Q: The target is phosphopantetheine adenylyltransferase from Euryarchaeota: MKVIASGTFDRLHEGHKHFLMSAFNLGHVYIGLTSDTMIKNKEYSDSIQNYEDRKDKLIQYLSSENKNIGDDYQIIKIDDRLGFAVESMDADAIVVTSDNIMAAEEINDARAEYGLYPLNIIKVELILKDNKKISSTDLRREEKD

The starting minibinder is: MRRFYASVEEAVEAMVEAIRGRISEEKYAIYVDAVARGRGGQIPPELDEETARLIREAYRRRQ

The two are predicted to dock like this:
């Protein structure tokens, strides 16, 4: 499956990491990374890292998780919804949290303008492994199974 | 056409169900085994490209 995971990913935290890893469980990931232009309405510009810094930090983190750009994922800069829809046109689904489901609807609106099928929407739980979303296989892998 | 899934697990189950009876029992067993091992919805490399295409199409179309 090819899935979209989009966001600003400023100052990567455990929520971002869980979100990205959940997307990787579905297959190849198109990471939609918002441009500095797209975040202008959040004009605490001194508190948000620029696009290149956010991209570099993201690549560095994903490398530490054995995810290789070009193989496991691509990064697509989001300057506008229509350009992003074209660059990700062969995606199957988009992963969301409660915080960014509106972005998924906007991408599906852009896709409709090109006559593309709407993406299926897959919600990612914000609750981490302590909330026991882990399969029976993961539990057996642990010594306590 | 658009589906909403409340979890990754729900989406993967829909993929498994969508291809039931559409591919050989051998290929289906390979796919189900990969899901059971916690590979999520990733299509096993053991499956040929035609089978991978059928799984993706079934997921997009309605299972």
């Amino acid at each position: 499956m090819k899935v979209i995971a989009s966001g600003t990913f400023d100052r990567l935290h455990e929520g971002h990491k869980h979100f990205l890893m959940s997307a990787f469980n579905l297959g190849h990931v198109y990471i939609g990374l918002t441009s500095d232009t797209m975040i202008k309405n959040k004009e605490y510009s001194d508190s948000i890292q620029n696009y290149e810094d956010r991209k570099d930090k993201l690549i560095q983190y994903l490398s530490s998780e054995n995810k290789n750009i070009g193989d496991d994922y691509q990064i697509i800069k989001i300057d506008d919804r229509l350009g992003f829809a074209v660059e990700s046109m062969d995606a199957d689904a988009i992963v969301v949290t409660s915080d960014n489901i509106m972005a998924a609807e906007e991408i599906n609106d852009a896709r409709a303008e090109y006559g593309l099928y709407p993406l299926n929407i897959i919600k990612v739980e914000l609750i981490l492994k302590d909330n026991k979303k882990i399969s029976s296989t993961d539990l057996r892998r642990e010594e306590k199974d | 056409m658009r589906r909403f899934y409340a979890s990754v697990e729900e989406a993967v189950e829909a993929m498994v169900e969508a291809i039931r009876g559409r591919i050989s029992e051998e290929k289906y067993a390979i796919y189900v085994d990969a899901v059971a091992r916690g590979r999520g919805g990733q299509i096993p490399p053991e499956l040929d490209e035609e089978t991978a295409r059928l799984i993706r199409e079934a997921y997009r179309r309605r299972q």

A: All structures and binding effects discussed here are computed, not measured.

Q: Is R3→N in the binder a gain-of-affinity mutation?

A: Yes, predicted affinity improves. The starting binder cannot be placed reliably on the target, whereas loop residue N3 rests against target P118 and forms a backbone hydrogen bond with target strand residue I121. A smaller, neutral side chain may ease that pairing. This becomes the working design.

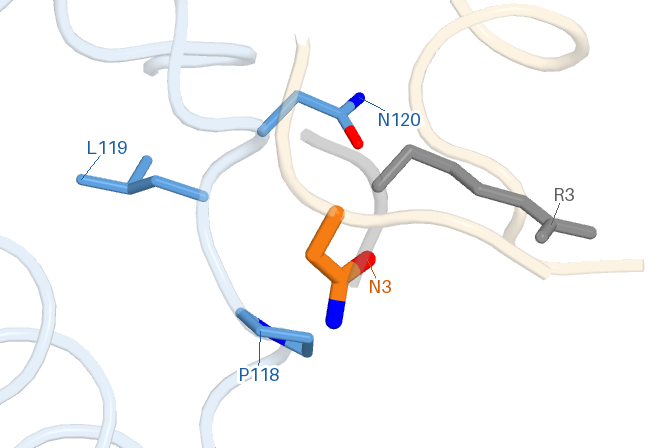
Binder R3→N near target P118, L119 and N120, with the old side chain gray, the new orange and target residues blue. Dashes in these pictures mark polar contacts in a single prediction; the text follows the consensus of the predictions, so the two can differ.

Q: Would Y59→I disrupt binding to the target?

A: No, it enhances modelled binding and is kept. Both residues, in the binder's third helix, touch target M1 and hydrogen-bond through their backbone to target N120, but isoleucine loses the packing against N120. Elsewhere, binder R2 gains a salt bridge to target E105, and binder R60 a hydrogen bond to target Y117, so the benefit may be indirect.

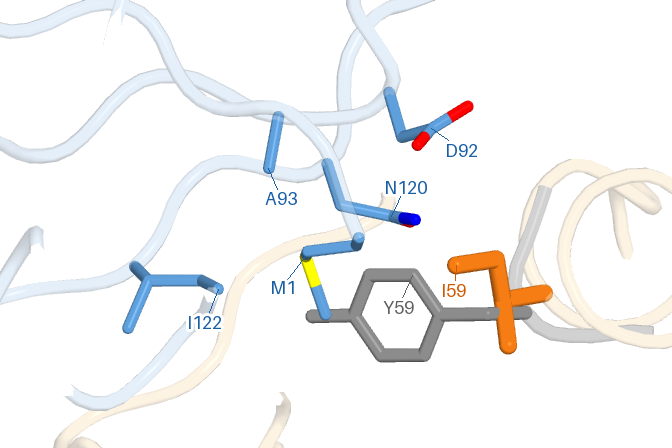
Binder Y59→I near target M1, D92 and N120.

Q: Does binding rise after A6→E?

A: No, it stays about flat in the prediction, so A6 remains. This loop alanine only grazes target K123. Glutamate forms a salt bridge there, but binder R2 loses its bridge to target E105, perhaps an even trade.

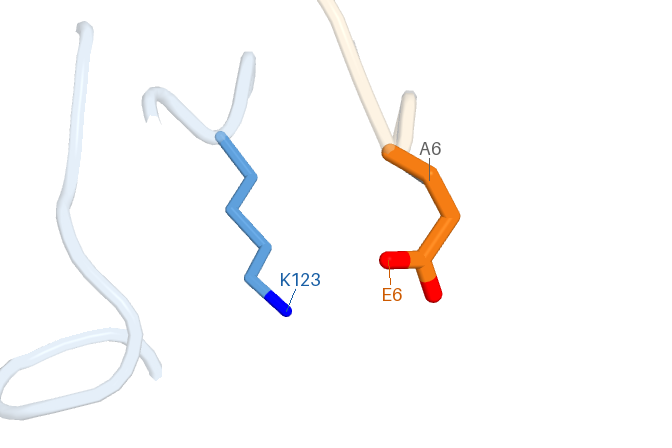
Binder A6→E beside target K123.

Q: After G40→A, does the binder bind more or less avidly?

A: Less avidly, the predictions suggest, and G40 stays. The loop goes from brushing target N25 to making backbone hydrogen bonds with it, but binder R2 and F4 lose contact with target E105 and I101, respectively. Glycine's flexibility may help the rest of the binder settle.

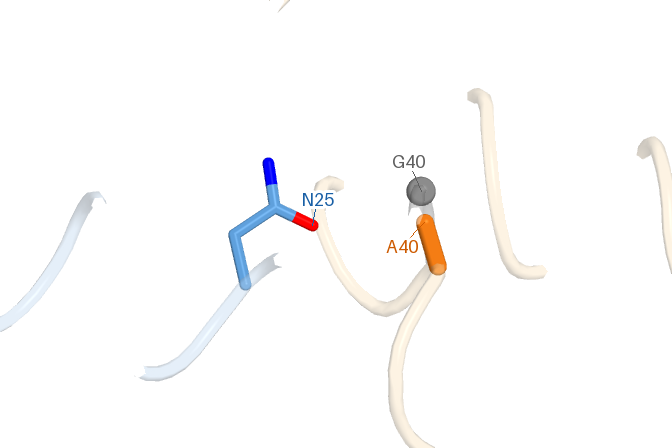
Binder G40→A beside target N25.

Q: Might a design with N3→R, V16→I, Q42→F and R62→M bind more poorly?

A: Yes, poorer binding is expected, and none is kept. Binder R3 holds the backbone bond to target I121 but stops packing against target N120, while F42 loses glutamine's hydrogen bond to the target F24 backbone. Binder M62 gains contact with target M1, and position 16 has no lasting contact either way. Reversing the earlier gain at position 3 may contribute, but no mutation is isolated.

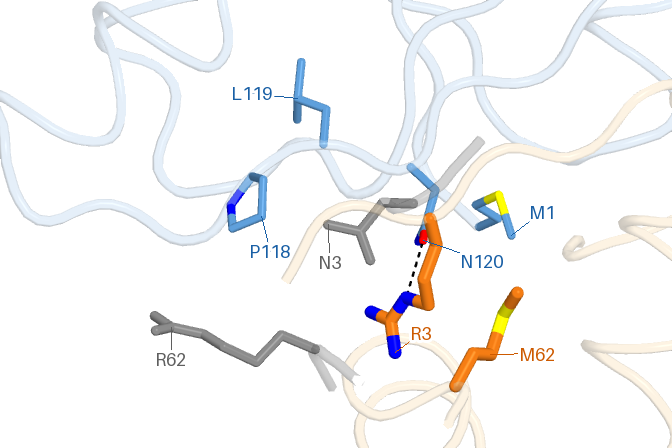
Binder N3→R and R62→M near target M1, P118 and N120.

Q: Tighter or looser binding after Y5→F?

A: Neither, really, as modelled, so the working design stands. Either ring lies against target N120 and I122 while the loop backbone pairs with target I121 and K123. The hydroxyl seems dispensable, although the bridge from binder R2 to target E105 disappears.

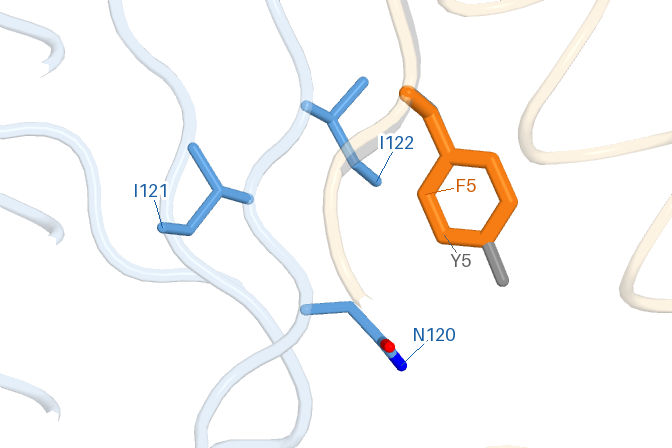
Binder Y5→F near target N120, I121 and I122.

Q: Is R60→V a gain-of-affinity mutation?

A: No, it reduces predicted affinity, and R60 stays. From the third helix, arginine forms salt bridges with target D90 and D92, and both packs against and hydrogen-bonds to target Y117. Valine retains only packing with D92, probably lacking the reach and charge for more. Binder R2, F4 and R56 also lose contacts.

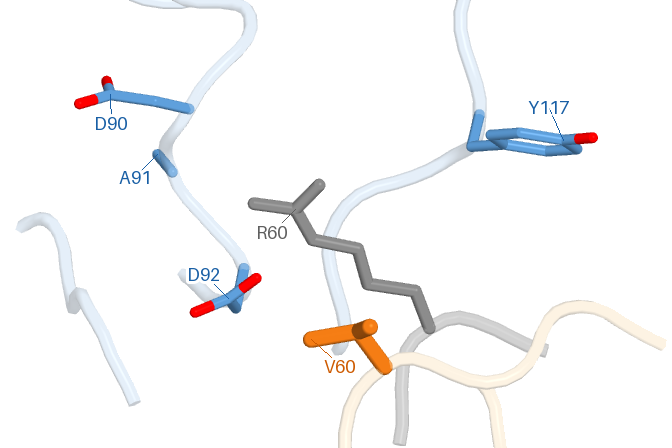
Binder R60→V near target D90, D92 and Y117.

Q: Would Y5→T, V8→N, V12→I and M15→L together disrupt binding?

A: Yes, predicted binding is severely disrupted, with no dependable bound arrangement, and the set is dropped. In the working design, Y5 lies against target N120 and I122. On the binder's first helix, V8 meets target L26, V12 grazes it, and M15 meets target M1. Removing the ring and making position 8 polar could spoil this packing, but the effects cannot be separated.

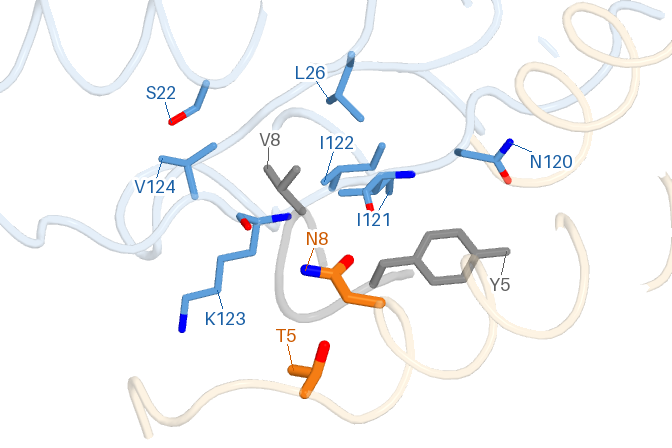
Binder V8→N and Y5→T, overlaid on the earlier design's pose, near target L26, N120 and I122.

Q: Does binding rise after A6→Y, Q42→M, I43→V and R56→M?

A: No, computed binding falls sharply, and this design, which cannot be placed reliably, is set aside. Beforehand, binder A6 and I43 only skim the target, Q42 bonds to the target F24 backbone, and R56 forms salt bridges with target D90 and D92. Losing those polar interactions is a plausible cause, though no single mutation can be blamed.

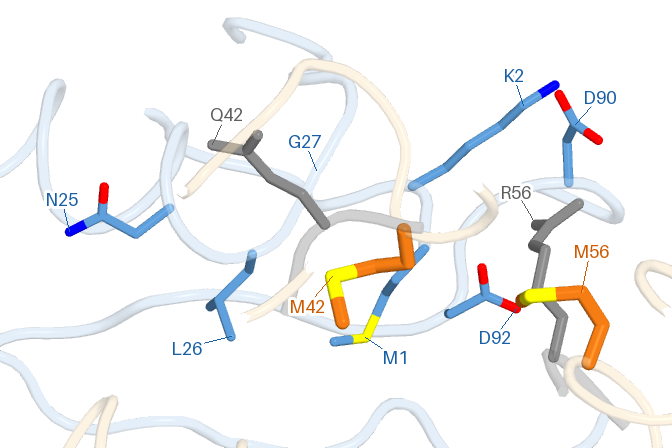
Binder R56→M and Q42→M near target K2, N25, D90 and D92.

Q: After I59→T, is binding more or less avid?

A: Less avid, by prediction, so the mutation is not kept. Isoleucine packs against target M1 and makes a backbone hydrogen bond to target N120, whereas threonine scarcely reaches either. Binder R56 and R60 also lose their links to target D90. A small polar residue seems to fill this site poorly.

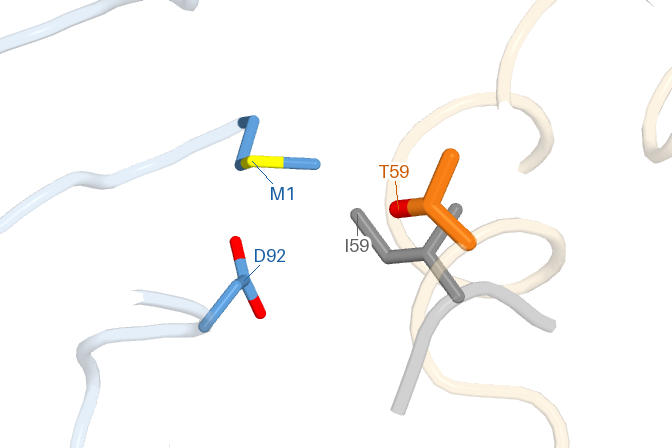
Binder I59→T near target M1 and D92.

Q: Might the design with R2→H, N3→S, F4→W and A6→T bind more poorly?

A: Yes, weaker binding is expected, and the working design stands. In this binder loop, H2 loses the salt bridge to target E105, and S3 the backbone bond to target I121. Binder W4 keeps target I101 and I121 but loses K123, while T6 makes only glancing contacts. Together they appear to loosen the pairing with the target strand.

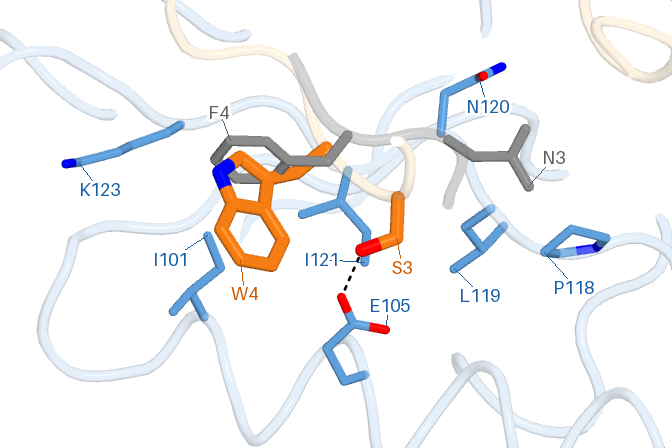
Binder N3→S and F4→W near target I101, E105, I121 and K123.

Q: Tighter or looser after R60→F?

A: Looser, as modelled, so arginine remains. The ring lies against target M1 and D92 but gives up the salt bridges to target D90 and D92 and the hydrogen bond to Y117. As with valine, nonpolar contact seems a poor substitute beside these acidic residues.

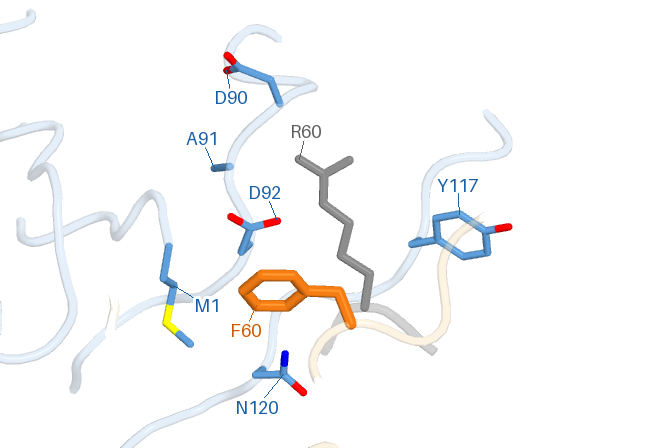
Binder R60→F near target M1, D90, D92 and Y117.

Q: Is N3→Y a gain-of-affinity mutation?

A: No, predicted affinity is about unchanged, and N3 stays. Packing shifts from target N120 to P118, and binder R60 loses its bridge to target D90, but the backbone bond to target I121 holds. Since a large neutral ring is tolerated, size alone is unlikely to explain arginine's poorer showing here.

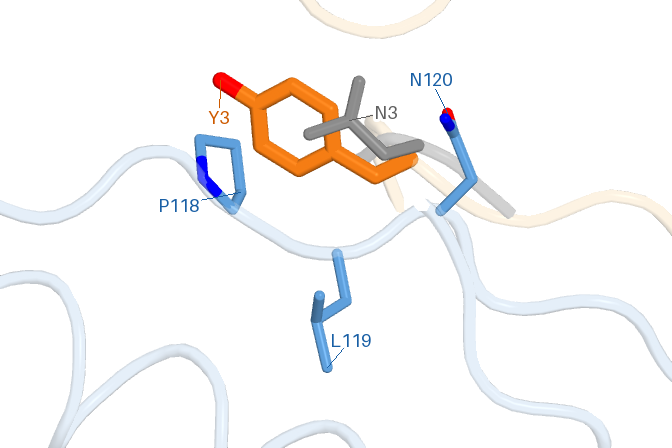
Binder N3→Y near target P118, L119 and N120.

Q: Would R56→N disrupt binding?

A: Yes, modelled binding is badly disrupted, so R56 is retained. This third-helix arginine bridges to target D90 and D92, bonds to the D90 backbone, and lies against target K2 despite their like charges. Asparagine holds no lasting contact, presumably because it is short and uncharged. Binder R60 also loses its hydrogen bond to target Y117.

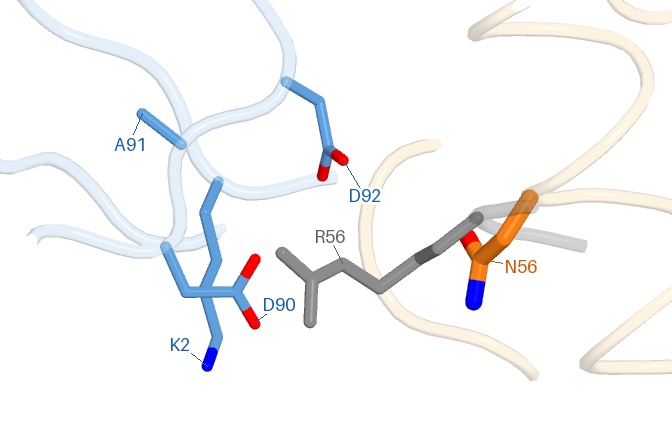
Binder R56→N near target K2, D90 and D92.

Q: Does binding rise after Y5→F, V12→K, I59→Y and R62→M?

A: Yes, predicted binding rises greatly, making this the working design. Binder F5 keeps tyrosine's contacts, and K12 hydrogen-bonds to target N25, where valine only grazed target L26. Binder Y59 adds a hydrogen bond to the target M1 backbone and packing with target D92. Binder M62 meets target M1 and N120, where arginine had no stable contact.

Elsewhere, the binder's own M1 reaches target E105 and its G40 pairs with the target F24 backbone, while salt bridges to target E105 and D90 are lost. No mutation earns sole credit. F5 alone is neutral and tyrosine at 59 earlier trails isoleucine, so the gain may come from K12, M62 or the combination.

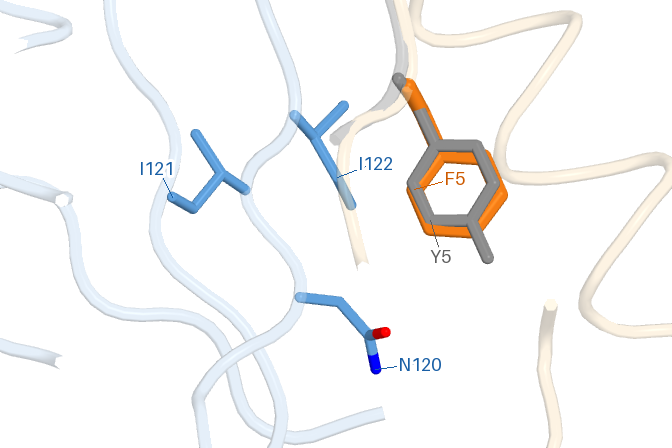
Binder Y5→F near target N120, I121 and I122.

Q: After N3→R, F5→Y, A6→E and Y59→I, does the binder bind more or less avidly?

A: Far less avidly, the predictions suggest, and none is kept. Binder positions 3 and 5 retain their contacts, and E6 gains a salt bridge to target K123. However, binder I59 loses the hydrogen bonds to target M1 and N120, and binder M1, G40 and R60 lose contacts too. The swaps at 5 and 6 are neutral in an earlier setting, which casts suspicion on 3 and 59 without settling the cause.

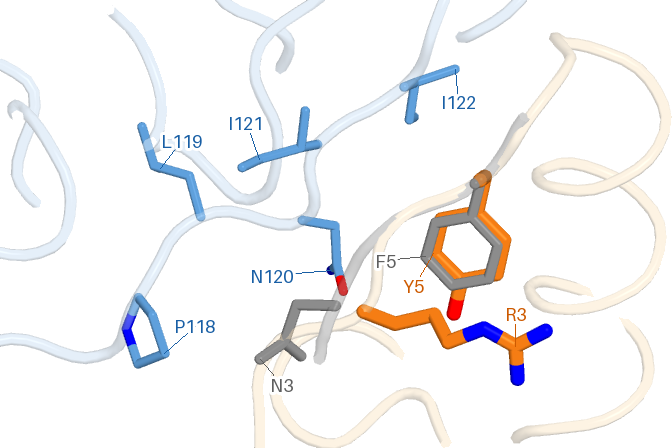
Binder F5→Y and N3→R near target P118, N120 and I122.

Q: Which design ranks best overall?

A: The one carrying R3→N, Y5→F, V12→K and R62→M relative to the start. It has a confidently modelled interface and is predicted to bind far better: MRNFFASVEEAKEAMVEAIRGRISEEKYAIYVDAVARGRGGQIPPELDEETARLIREAYRRMQ

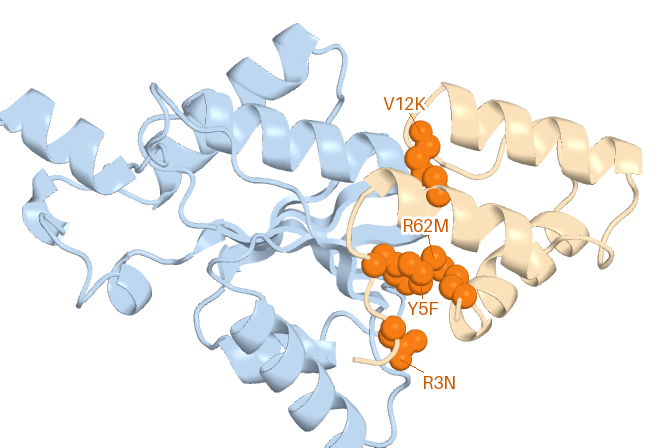
The final complex, with the target pale blue, the binder pale orange and side chains that differ from the start as orange spheres.

Q: What does this target want from a binder?

A: The predictions favor backbone pairing of binder positions 3 and 5 with target I121 and K123, with asparagine or tyrosine at 3, phenylalanine retained at 4, and an aromatic ring at 5. Along target F24 to H28, they favor glycine at binder position 40. The best design also places V8, K12 and Q42 there, though none is varied alone.

Around target M1, that design gathers binder M15, Y59 and M62. Position 59 seems to need a substantial hydrophobic side chain, with the choice of isoleucine or tyrosine depending on the rest of the binder. Arginines are favored at binder positions 56 and 60, near target D90, D92 and Y117, although their salt bridges do not persist in the best design.

The predictions argue against arginine at 3, alanine at 40, asparagine at 56, threonine at 59, and valine or phenylalanine at 60. They also suggest judging the whole interface, since an added salt bridge or hydrogen bond can come with losses elsewhere.